# Antibody edits against a YcgL domain-containing protein

The target is a YcgL domain-containing protein: MLVHIFRGPGRVFGFTADAAAANLPAKFSPWVPFKSVELNRDEPTPGVDPAACLDDIEKHGFHITDAHVRITDTVV

The starting antibody Fv, numbered sequentially along each chain: VH: QVQLVQSGAEVKKPGSSVKVSCKASGYNFSVRTMNWVRQAPGQGLEYLGIIWPELGQTNYNEKFKGRVTITADKSTSTAYMELSSLRSEDTAVYYCARFGSSKSEGGYGLAVWGQGTMVTVSS VL: DVVMTQSPLSLPVTLGQPASISCRSSQSLLYSDGKNRLYWFQQRPGQSPRRLIYQGSNRVSGVPDRFSGSGSGTDFTLKISRVEAEDVGVYYCMQRSGNLYTFGQGTKLEIK

Computed backbone of the complex, before any changes:
């Protein structure tokens, strides 16, 4: 799935299949375009938990994280 | 069609470094990951690590952490693997490989492999 | 770290007979979506590895139907119903857990 990543306030990131970010929560507005990536549950993805991300997109239309970068930053 | 073309064979002395290139074509290089795998003569496959070119993020097999560096140049669609402080045990064929994620790619998993780069470490 | 263990490491088989290769993971590979993150590869002599099976049991397009994968969680099996001469090579299981892949040691299949 092609996933568009948007930066919110602080360390908040929003993940959506909607390139316009129309479905991201207004609570964290404004959403600033960041990057786009191809996510798959079977593929290792440094910096993102793809299973959690894709599950949330399917269930809620989006995925919000502040913690996933810390989980993958295991190197000093 | 998706292709991964690697740099040529190298002969290195112990203690030196090697940098293997993998030029990708036929897909959007920056939004897909690139994986590196090695195989010592007569031995099994050993995973080295991964890069996400768009994010610049990497993960390494802990066995090689501190000696392996994986980079990417999005402008040339080329990934690189550098291994430092070479030992004779690092003599191997080094592969780049790309994940396949659709039915048009035959299914999931490491779908496309480079031809391999033989690195020989000898005194 | 996830450890992948293959058995046997060497598998001499008579042409036309079945072959079976076992792969065991130190952790469950069954994810919340009900799919196992386990893959089988074939490496013919002098070639790069090629995919056979994904997600434990799904045959990759173009792989002959004599190849099948089964198992779930920690225990997986690759079967070849009738071994042909072109099946000679080394077979690897591979897992995806966390942010890395891990290969089994390999099983060398030879015709006796």
């Amino acid at each position: 799935m092609l996933v568009h990543i948007f930066r919110g306030p602080g360390r908040v990131f929003g993940f959506t299949a909607d390139a316009a970010a129309a479905n991201l929560p207004a609570k964290f507005s404004p959403w600033v375009p960041f990057k786009s990536v191809e996510l798959n549950r079977d593929e290792p993805t440094p910096g993102v938990d793809p299973a959690a991300c894709l599950d949330d997109i399917e269930k809620h239309g989006f995925h919000i994280t502040d913690a996933h970068v810390r989980i993958t930053d295991t190197v000093v | 069609q998706v292709q991964l073309v690697q740099s040529g064979a190298e002969v290195k002395k112990p203690g030196s470094s090697v940098k293997v290139s993998c030029k990708a074509s036929g897909y959007n290089f920056s939004v897909r990951t690139m994986n590196w795998v090695r195989q010592a003569p007569g031995q099994g496959l050993e995973y080295l690590g991964i890069i996400w070119p768009e994010l610049g993020q990497t993960n390494y097999n802990e066995k090689f952490k501190g000696r392996v560096t994986i980079t990417a140049d999005k402008s040339t669609s080329t990934a690189y693997m550098e291994l430092s402080s070479l030992r004779s045990e690092d003599t191997a064929v080094y592969y780049c490989a790309r994940f396949g994620s659709s039915k048009s790619e035959g299914g999931y998993g490491l779908a496309v492999w480079g031809q391999g780069t033989m690195v020989t470490v000898s005194s | 770290d996830v450890v992948m263990t293959q058995s046997p490491l060497s598998l001499p088989v008579t042409l036309g007979q079945p072959a079976s290769i076992s792969c065991r993971s130190s952790q469950s590979l069954l994810y919340s979506d009900g799919k196992n993150r386990l893959y089988w590869f074939q490496q013919r002599p002098g070639q790069s590895p090629r995919r056979l099976i994904y997600q434990g049991s799904n045959r990759v397009s173009g792989v002959p139907d004599r190849f099948s994968g089964s198992g779930s969680g920690t225990d997986f099996t690759l079967k070849i119903s009738r071994v042909e001469a072109e099946d000679v090579g080394v077979y690897y299981c591979m897992q995806r857990s966390g942010n890395l892949y891990t290969f089994g040691q390999g099983t060398k299949l030879e015709i006796k």

Nothing here is measured: structures and binding outcomes alike are model predictions.

## The contacts around target E38, D42 and P44

What happens when the starting design, our first reference, takes heavy V31I and light R96S? The candidate is predicted to bind better and becomes the reference. Heavy V31 has no lasting contact, whereas the longer isoleucine lies against target V37 and E38, pairing backbones with E38 through a hydrogen bond. Light 96 trades a hydrogen bond to the target R41 backbone, and contact with P44, for a bond to the D42 backbone. Either edit could carry the gain.

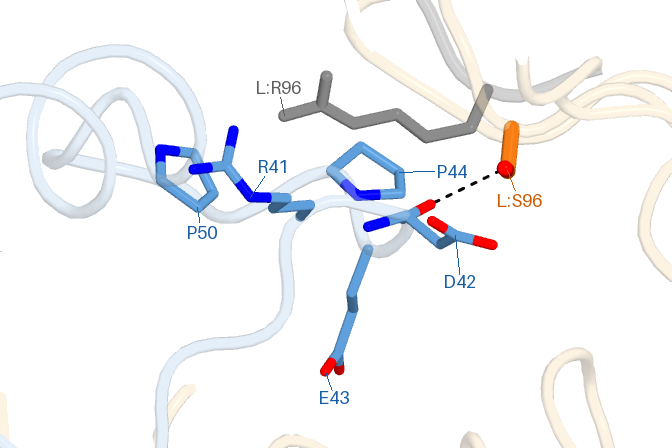
Light R96S beside target R41 to P44, with the old side chain gray, the new one orange and the target blue. Dashes in these pictures mark polar contacts in a single prediction; a bond that most other predictions lack is treated as absent in the text.

How do light Y31V and Y101D fare? Predicted binding is far worse, so the reference stays. Light Y31 only grazes target A51, but light Y101 rests on target P44. The model cannot place this candidate reliably, so we can only infer that a carboxylate replaces an aromatic ring poorly against proline.

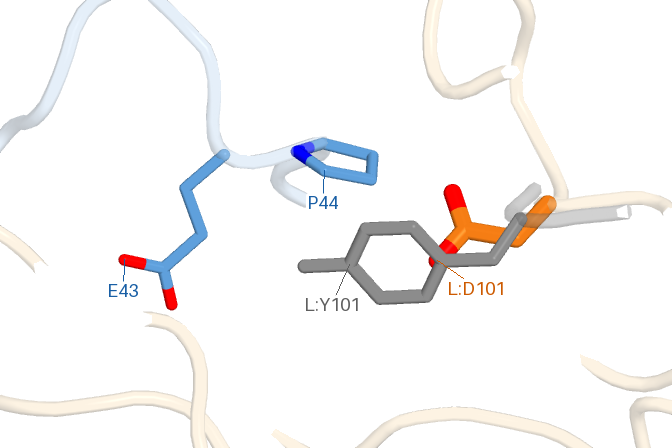
Light Y101D beside target E43 and P44.

What about light R37N with Q55N? This pair is far inferior by the score and yields no trustworthy pose. In the reference, target D42 takes a salt bridge from light R37 and a hydrogen bond from light Q55. Asparagine is neutral and shorter than both, so it may fail to reach the carboxylate.

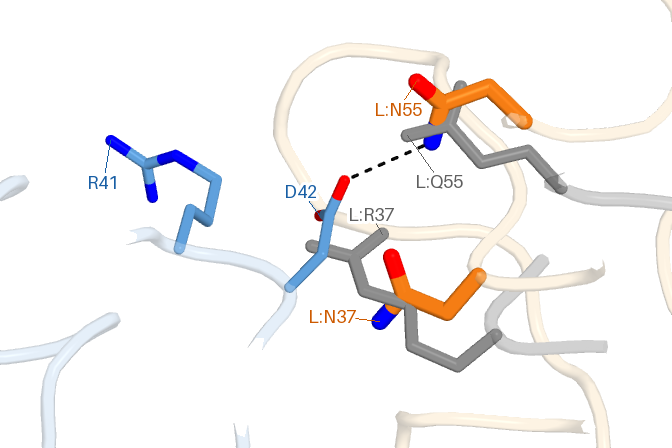
Light R37N and Q55N near target R41 and D42.

Suppose the edits are light Y39T and S96F? The model finds the candidate less likely to bind. Light 39 loses its hydrogen bond to target D42, and light 96 exchanges its bond to that residue's backbone for packing along target D42 to P44. Added surface apparently does not repay the lost polar bonds.

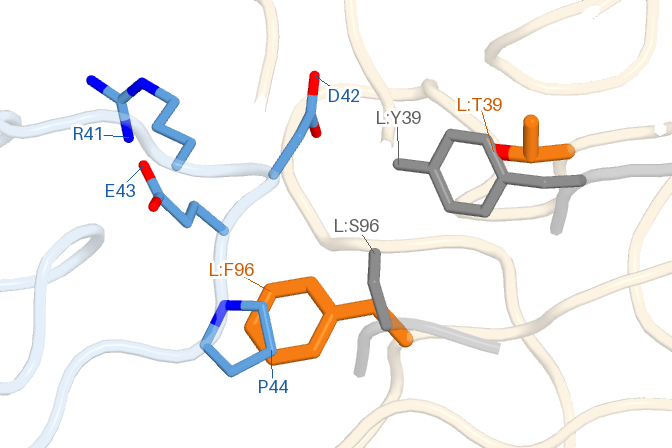
Light S96F and Y39T alongside target R41 to P44.

And heavy F99I and Y108R together with light S96V? They are predicted to bind far worse, with no dependable pose. The reference's two rings cover target N40, D42 and E43 between them, while light S96 bonds to the target D42 backbone. Losing both rings and the hydroxyl may leave this loop poorly held.

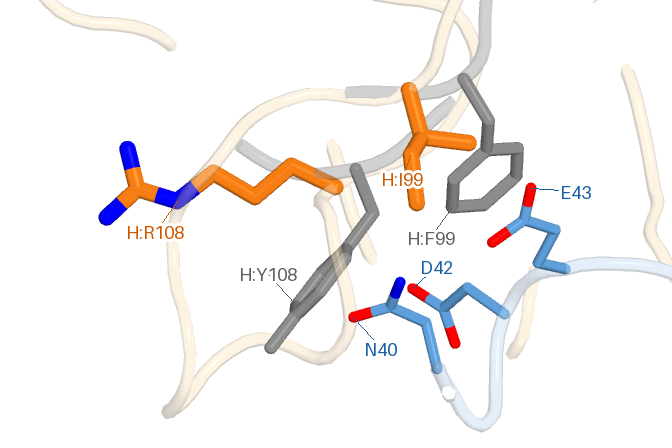
Heavy F99I and Y108R near target N40, D42 and E43.

## The heavy loops along target K35 to G47

What follows from heavy W52L, Q57K and G100F? The candidate is far superior by the score and is our new reference. Leucine keeps the tryptophan's contacts with target V37 and P46 but releases L39, T45 and V48. Heavy 57 leaves target R70 and I71 and lies along P46 and G47. Heavy F100 finds no steady partner, where glycine brushed target N40. Elsewhere, heavy R32 gains a salt bridge to target E43. A smaller side chain at heavy 52 may let the loops settle better, but no edit is isolated.

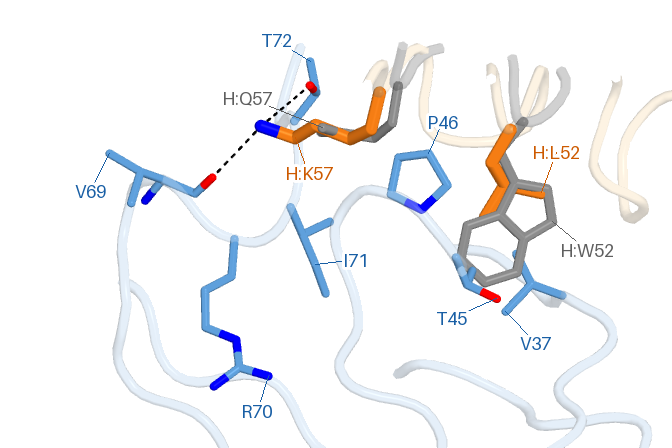
Heavy Q57K and W52L among target V37, T45, P46, R70 and I71.

Where do heavy I31T and light S96Y lead? To worse predicted binding. Threonine keeps the backbone bond to target E38 but stops packing against it. Tyrosine spreads over target D42 to P44 and forfeits the serine's hydrogen bond, as phenylalanine did. Although light Y101 picks up a bond to the target D42 backbone, heavy R32 loses its salt bridge.

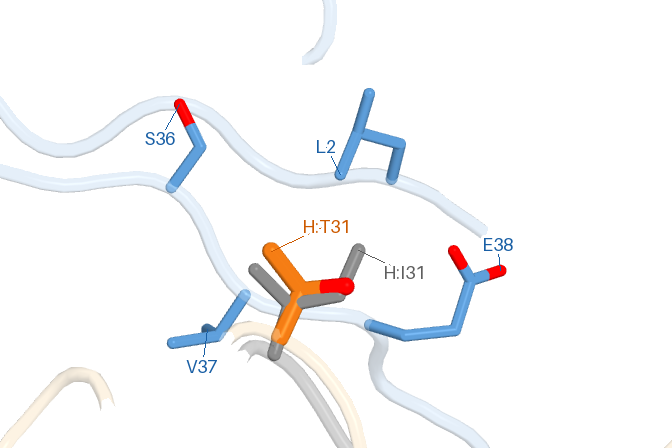
Heavy I31T beside target L2, S36, V37 and E38.

What would you expect of heavy T33Y with L55N? By the model, binding is far less likely, and the pose is unresolved. In the reference, heavy T33 hydrogen-bonds to target E43 and touches T45, while heavy L55 leans on target K35 and V37. Tyrosine may crowd the first site, and asparagine may be too polar for the second.

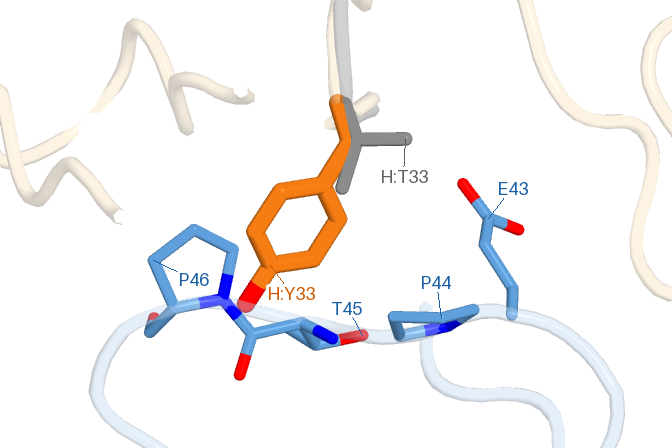
Heavy T33Y, overlaid on the reference pose, near target E43 to P46.

How about heavy F99Y with F100G? This candidate is predicted to bind better and takes over as reference. Tyrosine keeps the ring against target D42 and E43 and extends to N40, a polar neighbourhood that plausibly suits its hydroxyl. Neither residue at heavy 100 holds a steady contact. The heavy R32 salt bridge disappears here too, so it seems dispensable.

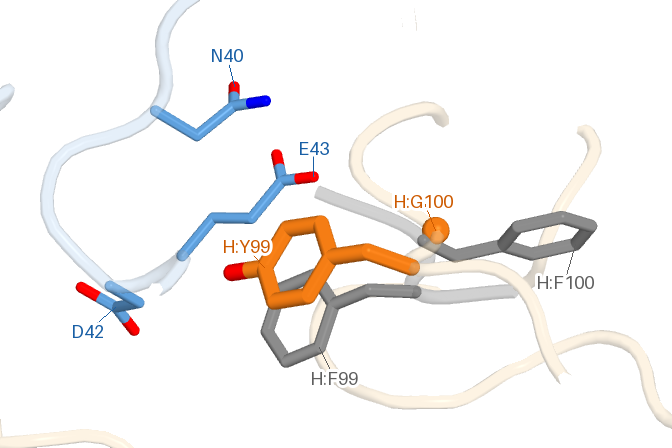
Heavy F99Y and F100G near target N40, D42 and E43.

What do heavy E54D and S101R bring? A candidate far inferior by the score, despite new salt bridges to target K35 and E38. Heavy 54 swaps its backbone hydrogen bond with target K35 for a bond to the S36 backbone, and both it and heavy L55 lose target V37. Heavy 101 gives up its hydrogen bond to target N40. Charge pairing seems a poor substitute for that close fit.

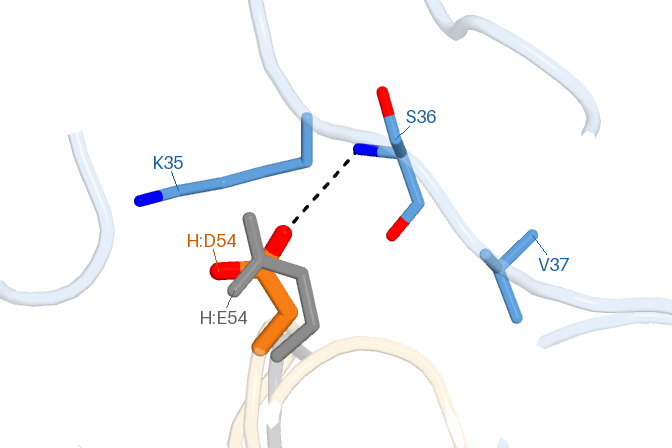
Heavy E54D beside target K35, S36 and V37.

## Heavy 52 and its fellow contacts at target V37 to P46

What becomes of the complex with heavy R32S and L52N? It is predicted to bind far worse, and the pose moves. Heavy R32 had rested on target E38, and heavy L52 on target V37 and P46. Their replacements merely skim another patch, around target I57 to F62. Removing a hydrophobic anchor may explain the shift.

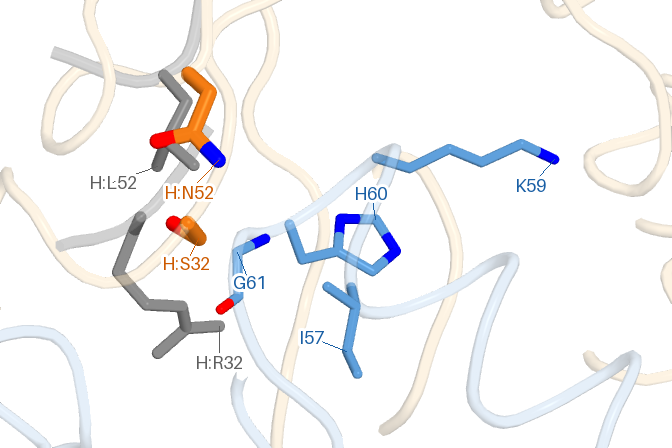
Heavy L52N and R32S near target I57, K59, H60 and G61, with the reference binder overlaid on the new pose.

And if the edits are heavy L52D and N59P? The model rates binding far less likely and settles on no pose. Both original residues touch target P46. Aspartate would put charge against a nonpolar surface, and proline could distort the binder's backbone.

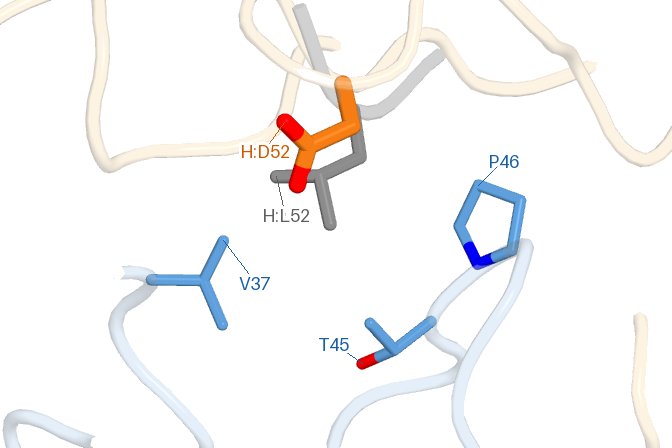
Heavy L52D, overlaid on the reference pose, near target V37, T45 and P46.

How does heavy S101Q combine with light Y101D? The result is inferior by the score. Glutamine drops the serine's hydrogen bond to target N40, and aspartate scarcely reaches target P44, where the tyrosine lay. Heavy Y99 and Y108 make new contacts nearby, apparently without making up the loss.

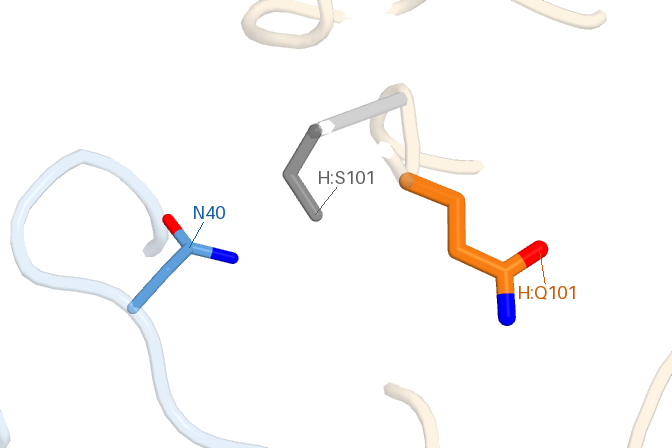
Heavy S101Q beside target N40.

What of heavy L52F with light R37K? Predicted binding is worse. Phenylalanine adds target L39 and T45 to the leucine's contacts. Lysine still touches target D42 but forms no salt bridge, and light Y39 loses its hydrogen bond there. Arginine's reach and geometry may matter beyond its charge, though the larger ring could share the blame.

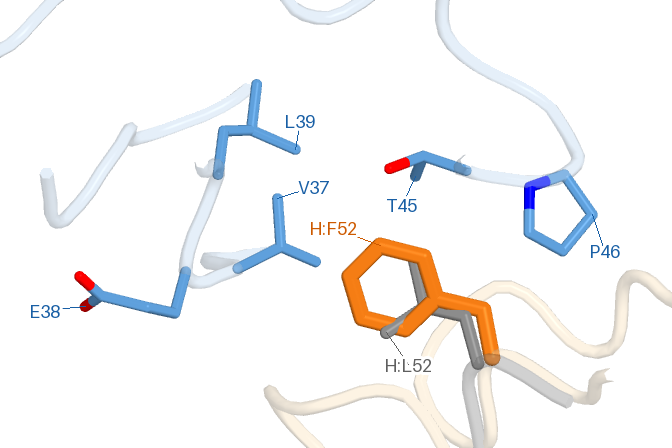
Heavy L52F among target V37, L39, T45 and P46.

Which way do heavy L52R and light Y101N take us? Toward far worse predicted binding. Arginine keeps target V37 and bonds to the E38 backbone, but leaves P46. Asparagine still meets target P44, with a smaller, more polar surface than tyrosine. Poorer cover for both prolines is a plausible cause.

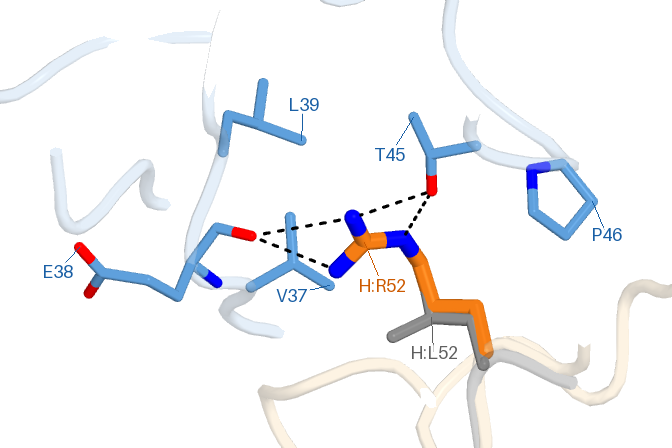
Heavy L52R among target V37, E38, T45 and P46.

## The whole interface

Which candidate leads the series? It is the one carrying heavy V31I, W52L, Q57K and F99Y with light R96S, and it is predicted to bind far better than the start, with a confidently modelled interface.

Its sequence: VH: QVQLVQSGAEVKKPGSSVKVSCKASGYNFSIRTMNWVRQAPGQGLEYLGIILPELGKTNYNEKFKGRVTITADKSTSTAYMELSSLRSEDTAVYYCARYGSSKSEGGYGLAVWGQGTMVTVSS VL: DVVMTQSPLSLPVTLGQPASISCRSSQSLLYSDGKNRLYWFQQRPGQSPRRLIYQGSNRVSGVPDRFSGSGSGTDFTLKISRVEAEDVGVYYCMQSSGNLYTFGQGTKLEIK

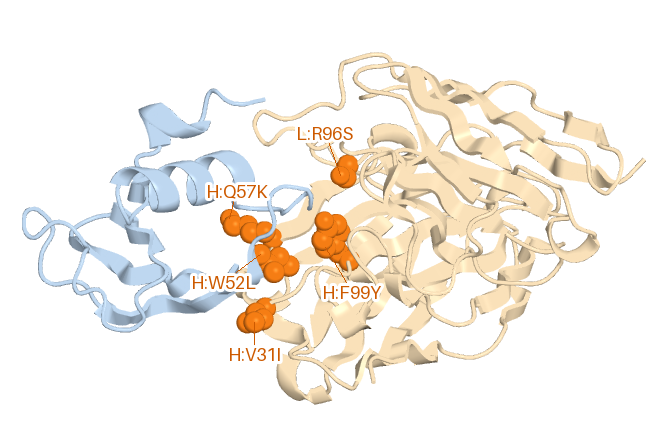
The final complex, with the target pale blue, the binder pale orange and side chains that differ from the start as orange spheres.

So what does this target want? Because the edits come in groups, each position's preference is an inference. Around target D42, the predictions favor precise polar partners: light R37 for the salt bridge, light Y39 and Q55 for hydrogen bonds, and a small serine at light 96 for the backbone. They favor aromatic rings at heavy 99 and light 101, covering target N40, D42, E43 and P44, and small hydroxyl residues at heavy 33 and 101, bonding to target E43 and N40.

Around target V37 and P46, they favor medium aliphatic side chains at heavy 31, 52 and 55, with heavy K57 along target P46 and G47 and heavy E54 against target K35 and V37. They disfavor polar or charged residues at heavy 52, bulk at light 96, and new salt bridges bought at the cost of existing packing and hydrogen bonds.